Tuning a nanobody against a bacterial DUF386 protein

The target is a DUF386 domain-containing protein from a Christensenellaceae bacterium. The site centres on an exposed strand rich in charged side chains, flanked by a helix and several loops. The binder is a nanobody of 115 residues.

Target sequence: MIIDKIERLNCYRSALPGFDKAMFAHDKRGVELVEALQAQGFEVRDKGYDTREDSNRKFEEHFHTVDVMICLEGEEIIHMCPAENLEARESLPDGNDGRKLLGEPQGLPLHLKAGHFVAFFPGEAHMVGGRVQGKKGYVHKLVVKVDLNRNINPGCPCTADCVRHGTCSECVVWHRQPHNSLPFCLREKGKMLIERELKARQG

Starting nanobody: EVQLVESGGGLVQTGDSLRLSCAASGSDFDEYTVAWFRQAPGKQRELVARVDNRGVTGYADFAKVRFTISRDTAKQTVYLQMSSLRPEDTAVYYCAVNGVFDDYWGQGTQVTVSS

Predicted structure:
């Protein structure tokens, strides 16, 4: 979990793939900021709501997505808990990455306020929308979905059902040790290059 | 749980107007930001317009002049009034709800603008 001022986001660029380009648009706000982030390939949620009492105790986690929450207006309390300490519930709707979890808030609450951001990594369950000192307030924030699988090769030809599908660097390391074997796509790589070269020379 | 139903799409000519509707069923519609997105073939889904629970609106650059988002709390419906339609506006238009805890999408409505 990272929490800091928005102007310090570039300090964390190594943990947030591709996010350094978006942060140079510092004078953008609202829809203009959403457009700039989407132009960099990020999925963005624009949220405006009133804070609520912490009565439902429902958390959310993601499996391969970092939630970067950029607070533009207002303030809220967010509870964070390691997902392993919570009881898993339903998957998120519409094929979104993650699940709901149920349990009691643990540790100190996070205070997210305008001009600040928080980043929640996979396994960091979070419950948003809490009132600051019991006072109802309005929050306007952007939630940027930073997919840690962003460099997935969509052309991966492998038919195996494995957790490394399309994650070429991890796949190569796994095949190297201890099996001394080639990933499926490397067996086909030379054929694809030859076919492309022959096609290009005929034109 | 919120269910969203878009309607009002169709085939129109360049320069025509259309009004899209997003009807919501379920609790807490008044507590949500509602947005219209569109997706043309082979392109990424892009924001068109949004309206929050206070009635504050925002528009993408291409929509600022030609499109108007509005909200009818009594009917639990959000509208997208599109005018001066162009062939590049051809897309599936999606309604989305971005709530405190949950994000939901409608199934989409097709808008086709012929020259």
């Amino acid at each position: 979990m990272i929490i800091d001022k928005i102007e310090r986001l570039n300090c964390y660029r190594s943990a947030l793939p591709g996010f350094d380009k978006a942060m140079f648009a510092h004078d953008k706000r609202g829809v203009e900021l959403v457009e700039a982030l989407q132009a960099q390939g990020f999925e963005v949620r624009d949220k405006g709501y009133d804070t609520r009492e912490d009565s439902n105790r429902k958390f959310e986690e993601h499996f391969h997505t970092v939630d970067v929450m950029i607070c533009l207006e207002g303030e809220e309390i967010i509870h964070m808990c390691p997902a392993e300490n919570l009881e898993a519930r339903e998957s998120l709707p519409d094929g979104n990455d993650g699940r709901k979890l149920l349990g009691e808030p643990q540790g100190l609450p996070l205070h997210l306020k305008a001009g600040h951001f928080v980043a929640f990594f996979p396994g960091e369950a979070h419950m948003v929308g809490g009132r600051v000192q019991g006072k109802k307030g309005y929050v306007h924030k952007l939630v940027v979905k930073v997919d840690l699988n962003r460099n997935i090769n969509p052309g991966c030809p492998c038919t195996a059902d494995c957790v490394r599908h399309g994650t070429c660097s991890e796949c190569v390391v796994w095949h190297r040790q201890p099996h001394n074997s080639l990933p499926f796509c490397l067996r086909e790589k030379g054929k694809m290059l030859i076919e492309r070269e022959l096609k290009a020379r005929q034109g | 749980e919120v269910q969203l139903v878009e309607s009002g799409g169709g085939l129109v000519q360049t320069g025509d107007s259309l009004r899209l509707s997003c009807a919501a069923s379920g609790s807490d519609f008044d507590e949500y930001t509602v947005a219209w997105f569109r997706q043309a073939p082979g392109k990424q889904r892009e924001l068109v317009a949004r309206v929050d629970n206070r009635g504050v609106t925002g528009y993408a650059d291409f929509a600022k002049v030609r499109f108007t988002i509005s909200r009818d709390t009594a009917k639990q419906t959000v509208y997208l009034q599109m005018s001066s339609l162009r062939p590049e506006d051809t897309a599936v238009y999606y309604c989305a709800v971005n709530g405190v805890f949950d994000d939901y999408w409608g199934q989409g409505t097709q808008v086709t603008v012929s020259s």

All structures and outcomes here are predictions from a model, and none has been checked by experiment. Residues are numbered sequentially along each chain, without an antibody numbering scheme.

At the start, the nanobody's CDR3 lies against target R45, K47, Y49 and K100. CDR2 meets target D46 and Y138, CDR1 reaches G48 and R52, and the framework rests against the helix carrying V31 and V34. Each variant is compared with the parent sequence, meaning the best design so far.

The first variant combines F101W and D103S in CDR3 and is predicted to destabilize the complex. In the parent, F101 makes a backbone hydrogen bond to target K100, while D103 forms salt bridges with target R45 and K47. Serine gives up that charge pairing and tryptophan needs more room. Either could matter, but the model cannot place this variant reliably.

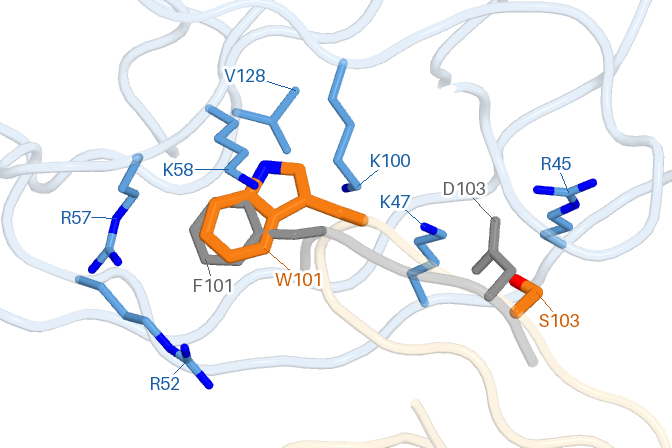
F101W and D103S near target R45, K47 and K100, with old side chains in gray, new ones in orange and target residues in blue. The close-ups each come from a single predicted structure, whose polar contacts are dashed; a bond that most other predictions lack is treated as absent in the text.

With E31D in CDR1 and G99L in CDR3, the modelled interaction gets much weaker. Binder E31 normally pairs with target R52, and the backbone of G99 hydrogen-bonds to target K47. Aspartate keeps the charge but shortens the reach, while leucine adds bulk where there was no side chain. No dependable pose emerges to separate their effects.

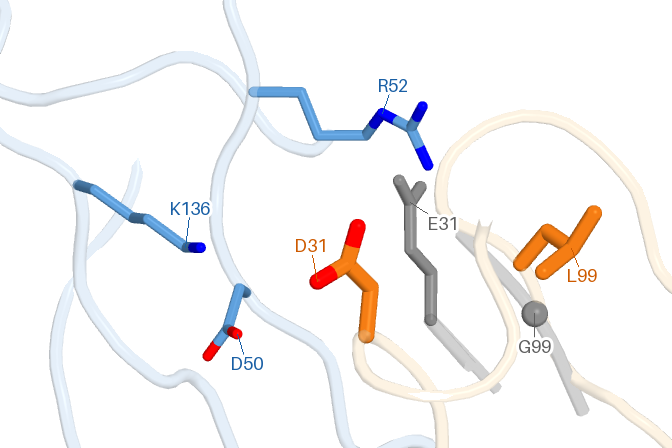
E31D and G99L, shown with target D50, R52 and K136.

Pairing R50G in CDR2 with F101L brings a large predicted loss. The parent's R50 lies against target D46 and forms a salt bridge with it, and glycine can do neither. Leucine also removes the aromatic ring at 101. Losing the charge pair is a plausible cause, though the variant's binding geometry is uncertain.

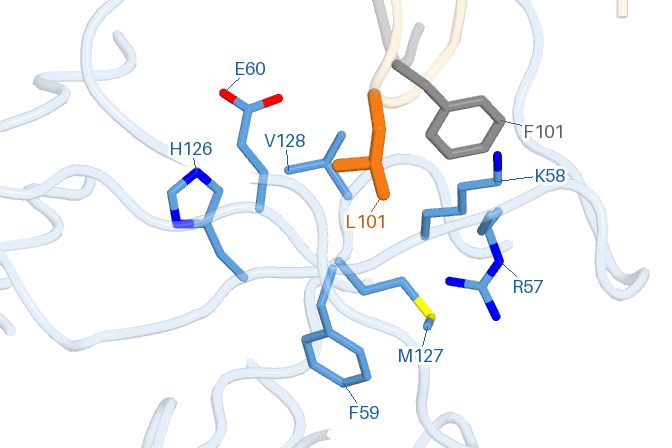
F101L, with target residues including R57, K58, E60 and V128.

The variant carrying T33L in CDR1 and N98D in CDR3 is inferior by the score. Binder T33 hydrogen-bonds to the backbone of target G48, which a leucine side chain cannot do. N98 sits against target R45 and K47, where an acid might seem welcome. The pair yields no trustworthy pose, so that idea stays unresolved.

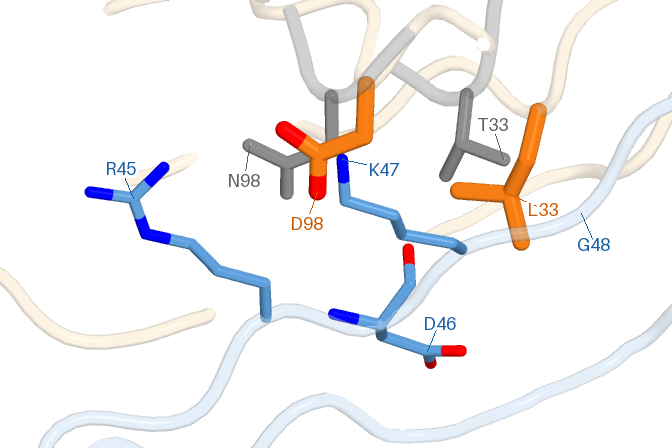
T33L and N98D beside the target stretch from R45 to G48.

R54L in CDR2, together with G99N, is expected to reduce affinity sharply. The parent's R54 forms a salt bridge with target E73 and leans on Y138. Leucine could offer nonpolar contact but no charge, and asparagine might alter the backbone at 99 that bonds to target K47. The model settles on no clear arrangement.

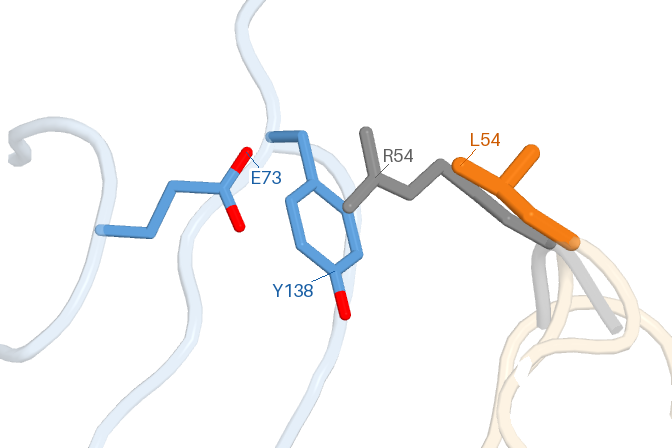
R54L near target E73 and Y138, with the variant laid onto the earlier design's pose.

On its own, V100I in CDR3 is predicted to stabilize the complex. Valine touches target Y49, and isoleucine keeps that contact while also reaching target R52. The extra carbon probably fills space beside the tyrosine ring and the arginine's long side chain. Elsewhere, binder N53 gains a hydrogen bond to target D50 and F101 meets target R57, although D102 comes near the like-charged target E60. V100I enters the parent sequence.

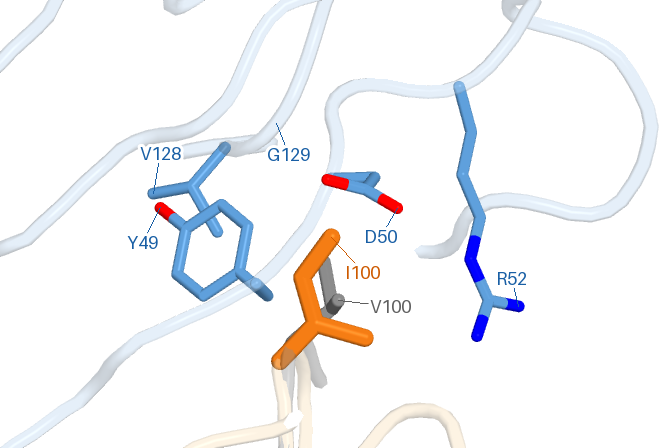
V100I among target Y49, D50, R52, V128 and G129.

Next come D52F in CDR2 and N98H in CDR3, for a large predicted gain. Binder D52 touches and hydrogen-bonds to target Y138, whereas phenylalanine lies across target D46, K47, G48 and H140. Since G48 has no side chain, it plausibly leaves a flat patch for a ring. N98, which in this parent hydrogen-bonds to the backbone of target D46 and touches K47, gives way to a histidine resting against R45 and K47.

The surroundings adjust too. Binder N53 picks up a hydrogen bond to target Y138, R54 switches from target E73 to D50, and framework L47 gains a backbone hydrogen bond to target Q38, while F101 leaves target R57. Both replacements are carried forward and share the credit.

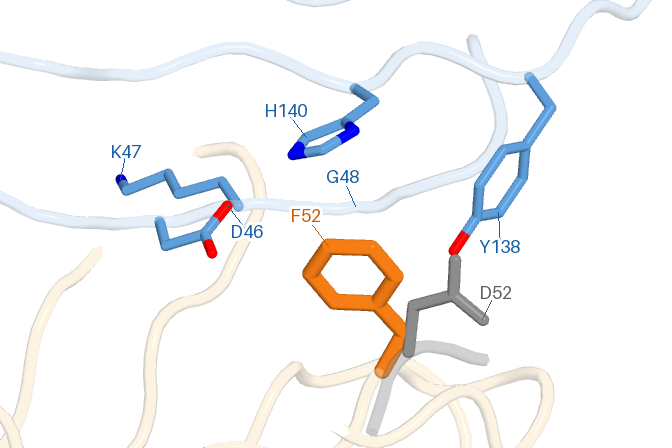
D52F with target D46, K47, G48, Y138 and H140.

Adding a hydroxyl to that ring with F52Y makes the modelled interaction much weaker, and the pose becomes unreliable. The phenylalanine's seat between the target strand and H140 may leave no room for the extra oxygen, or no partner for it once buried.

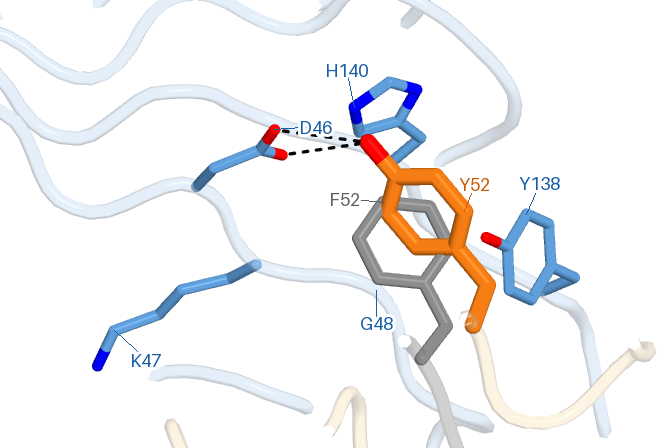
F52Y beside target D46, K47, G48, Y138 and H140.

Combining R54K and D103R is predicted to destabilize the complex severely. Binder R54 now pairs with target D50 and touches Y138, and lysine keeps its charge but loses its flat guanidinium group. D103R puts a positive charge where an acid served target R45 and K47. Repulsion there is a reasonable suspect, but no firm pose is available to confirm it.

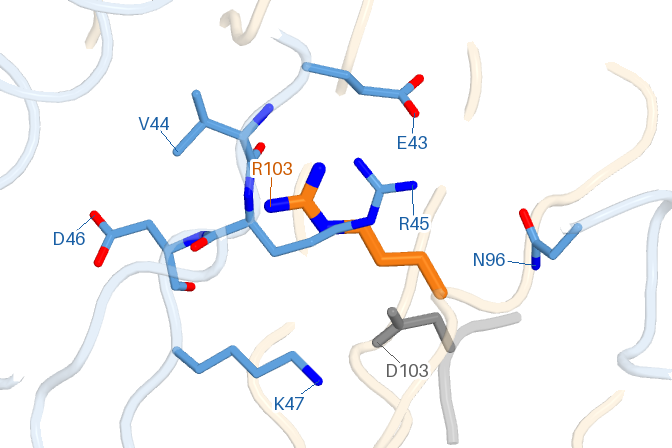
D103R near target R45, K47 and N96, with the variant laid onto the earlier design's pose.

The single CDR2 replacement N53K is far inferior by the score. Asparagine hydrogen-bonds to both target D50 and Y138, while lysine makes only a salt bridge with D50. Binder R54 loses its own bridge to that aspartate, and G99 loses its backbone bond to target K47. The lysine appears to compete with its neighbour for an acid that already has a partner.

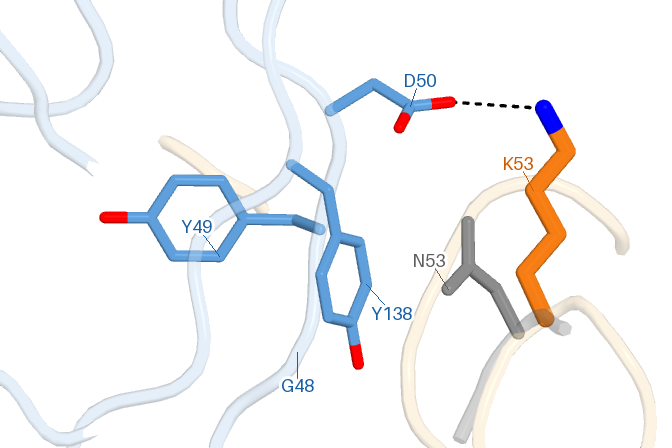
N53K with target G48, Y49, D50 and Y138.

D103F is expected to reduce affinity substantially. The ring still touches target R45, but the salt bridges to R45 and K47 are gone. Binder H98 also loses contact with R45, and L47 loses its bond to target Q38. F101 regains target R57 and D102 moves away from target E60, without making up the difference. This variant isolates position 103 and suggests that its negative charge matters.

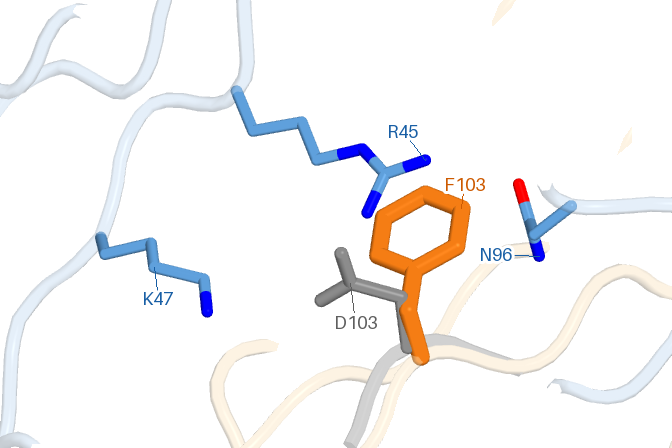
D103F next to target R45, K47 and N96.

A large predicted loss follows G58V in CDR2 combined with D102G in CDR3. Binder G58 only grazes target V31, so valine could either add contact or crowd the helix. Glycine at 102 removes a salt bridge with target K100 along with the unfavourable approach to E60, and may loosen the loop. The modelled placement is too uncertain to say which dominates.

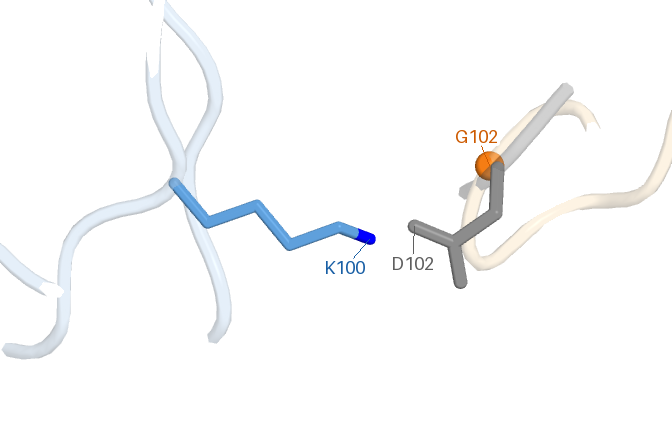
D102G with target K100.

With F101P, the modelled interaction gets far weaker. In this parent F101 touches target R52 and N56 and makes its backbone hydrogen bond to K100, whereas proline holds no consistent contact. Binder G99, I100 and Y104 also lose their contacts with target K47, R52 and P93, respectively. Proline lacks a backbone NH and restricts the chain, so it probably reshapes CDR3.

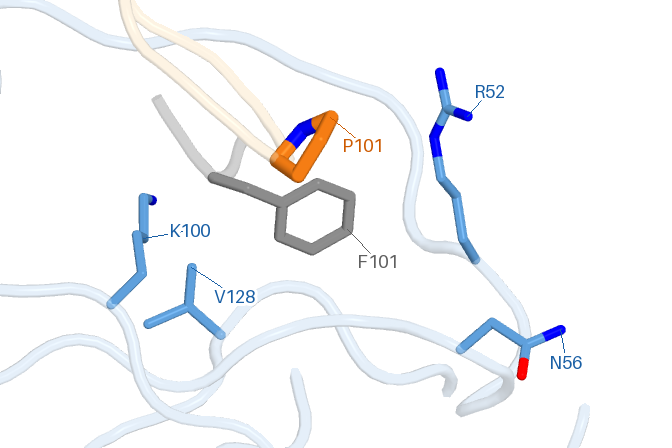
F101P near target R52, N56, K100 and V128.

G99T is expected to enhance affinity. Threonine keeps glycine's backbone hydrogen bond to target K47 and adds no contact, while binder F101 loses its bond to target K100. The contacts do not explain the gain, though a branched side chain might steady the loop. Position 99 evidently need not be glycine, and G99T joins the parent sequence.

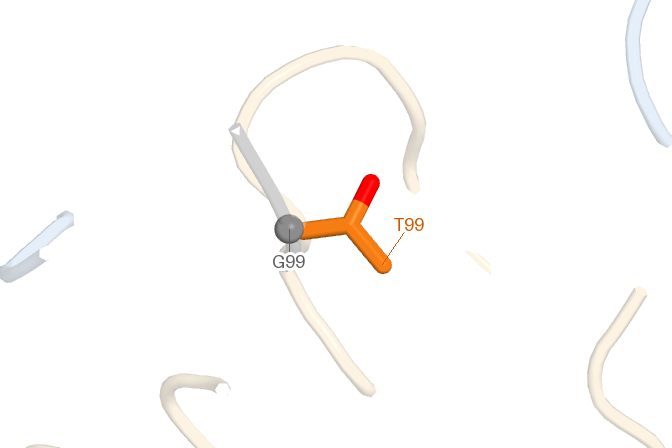
G99T, with no target residue close enough to be drawn.

The CDR3 pair H98Y and D102Y is superior by the score. Tyrosine at 98 rests against target R45 and K47, as histidine did. At 102, aspartate touches target P93 and pairs with K100, but sits near the acidic E60. Tyrosine lies against P93 and K100 and hydrogen-bonds to target E90, with no charge to repel E60. That looks a better match for this mixed patch, although neither replacement is scored alone. Binder T99 loses its backbone bond to target K47, and both tyrosines are kept.

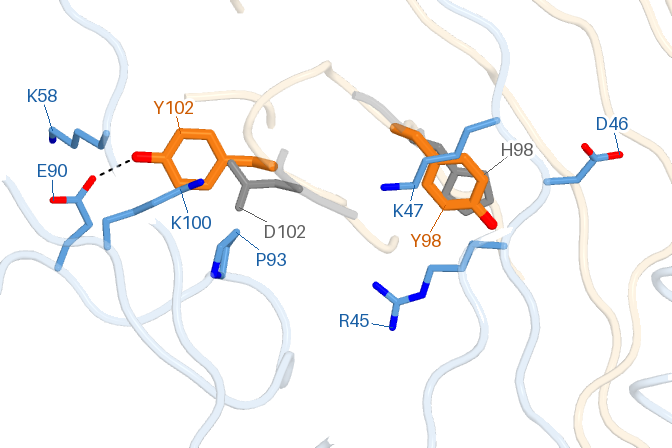
H98Y and D102Y with target R45, K47, E90, P93 and K100.

Restoring the starting aspartates through F52D and Y102D is predicted to destabilize the complex strongly. Binder D52 returns to target Y138, giving up the ring's broad contact with the strand and H140. D102 recovers its bridge to target K100, but loses the bond to E90 and again approaches E60. Binder N53 loses target Y138, and framework Q44 loses target G41 and F42. New polar contacts, including binder R54 with target E73, do not compensate. The result supports the two rings jointly.

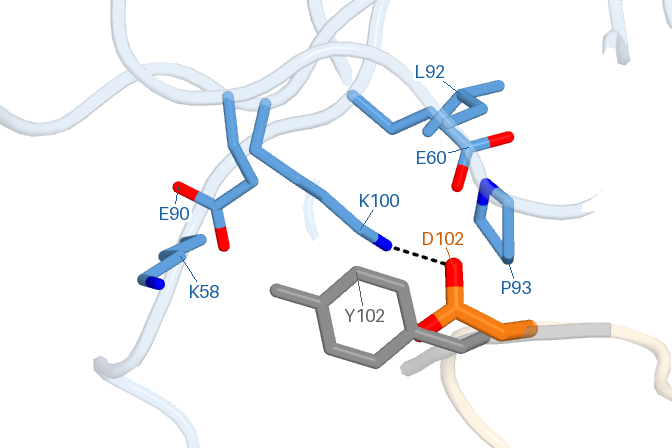
Y102D among target K58, E60, E90, P93 and K100.

The best design overall carries D52F, N98Y, G99T, V100I and D102Y. It is far superior to the start by the score, and its interface is modelled with confidence.

Final nanobody: EVQLVESGGGLVQTGDSLRLSCAASGSDFDEYTVAWFRQAPGKQRELVARVFNRGVTGYADFAKVRFTISRDTAKQTVYLQMSSLRPEDTAVYYCAVYTIFYDYWGQGTQVTVSS

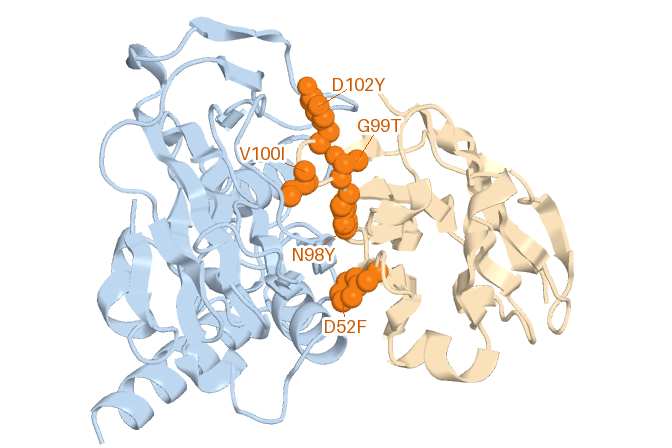
The final complex, with the target in pale blue, the binder in pale orange and side chains that differ from the start as orange spheres.

The predictions favor a binder that covers this site with rings while preserving its charge pairs. That means phenylalanine at binder position 52 over target G48 and H140, tyrosine at 98 against R45 and K47, and tyrosine at 102 beside P93, K100 and E90. Isoleucine suits position 100 next to target Y49 and R52, and threonine suits 99. Binder D103 is best left facing target R45 and K47, and N53 bridging target D50 and Y138. Binder E31, T33, R50 and R54 supply further polar contacts, though they are only ever replaced alongside other residues. The clearest things to avoid are a hydroxyl on the ring at 52, lysine at 53, proline at 101 and trading the acid at 103 for a hydrophobic ring.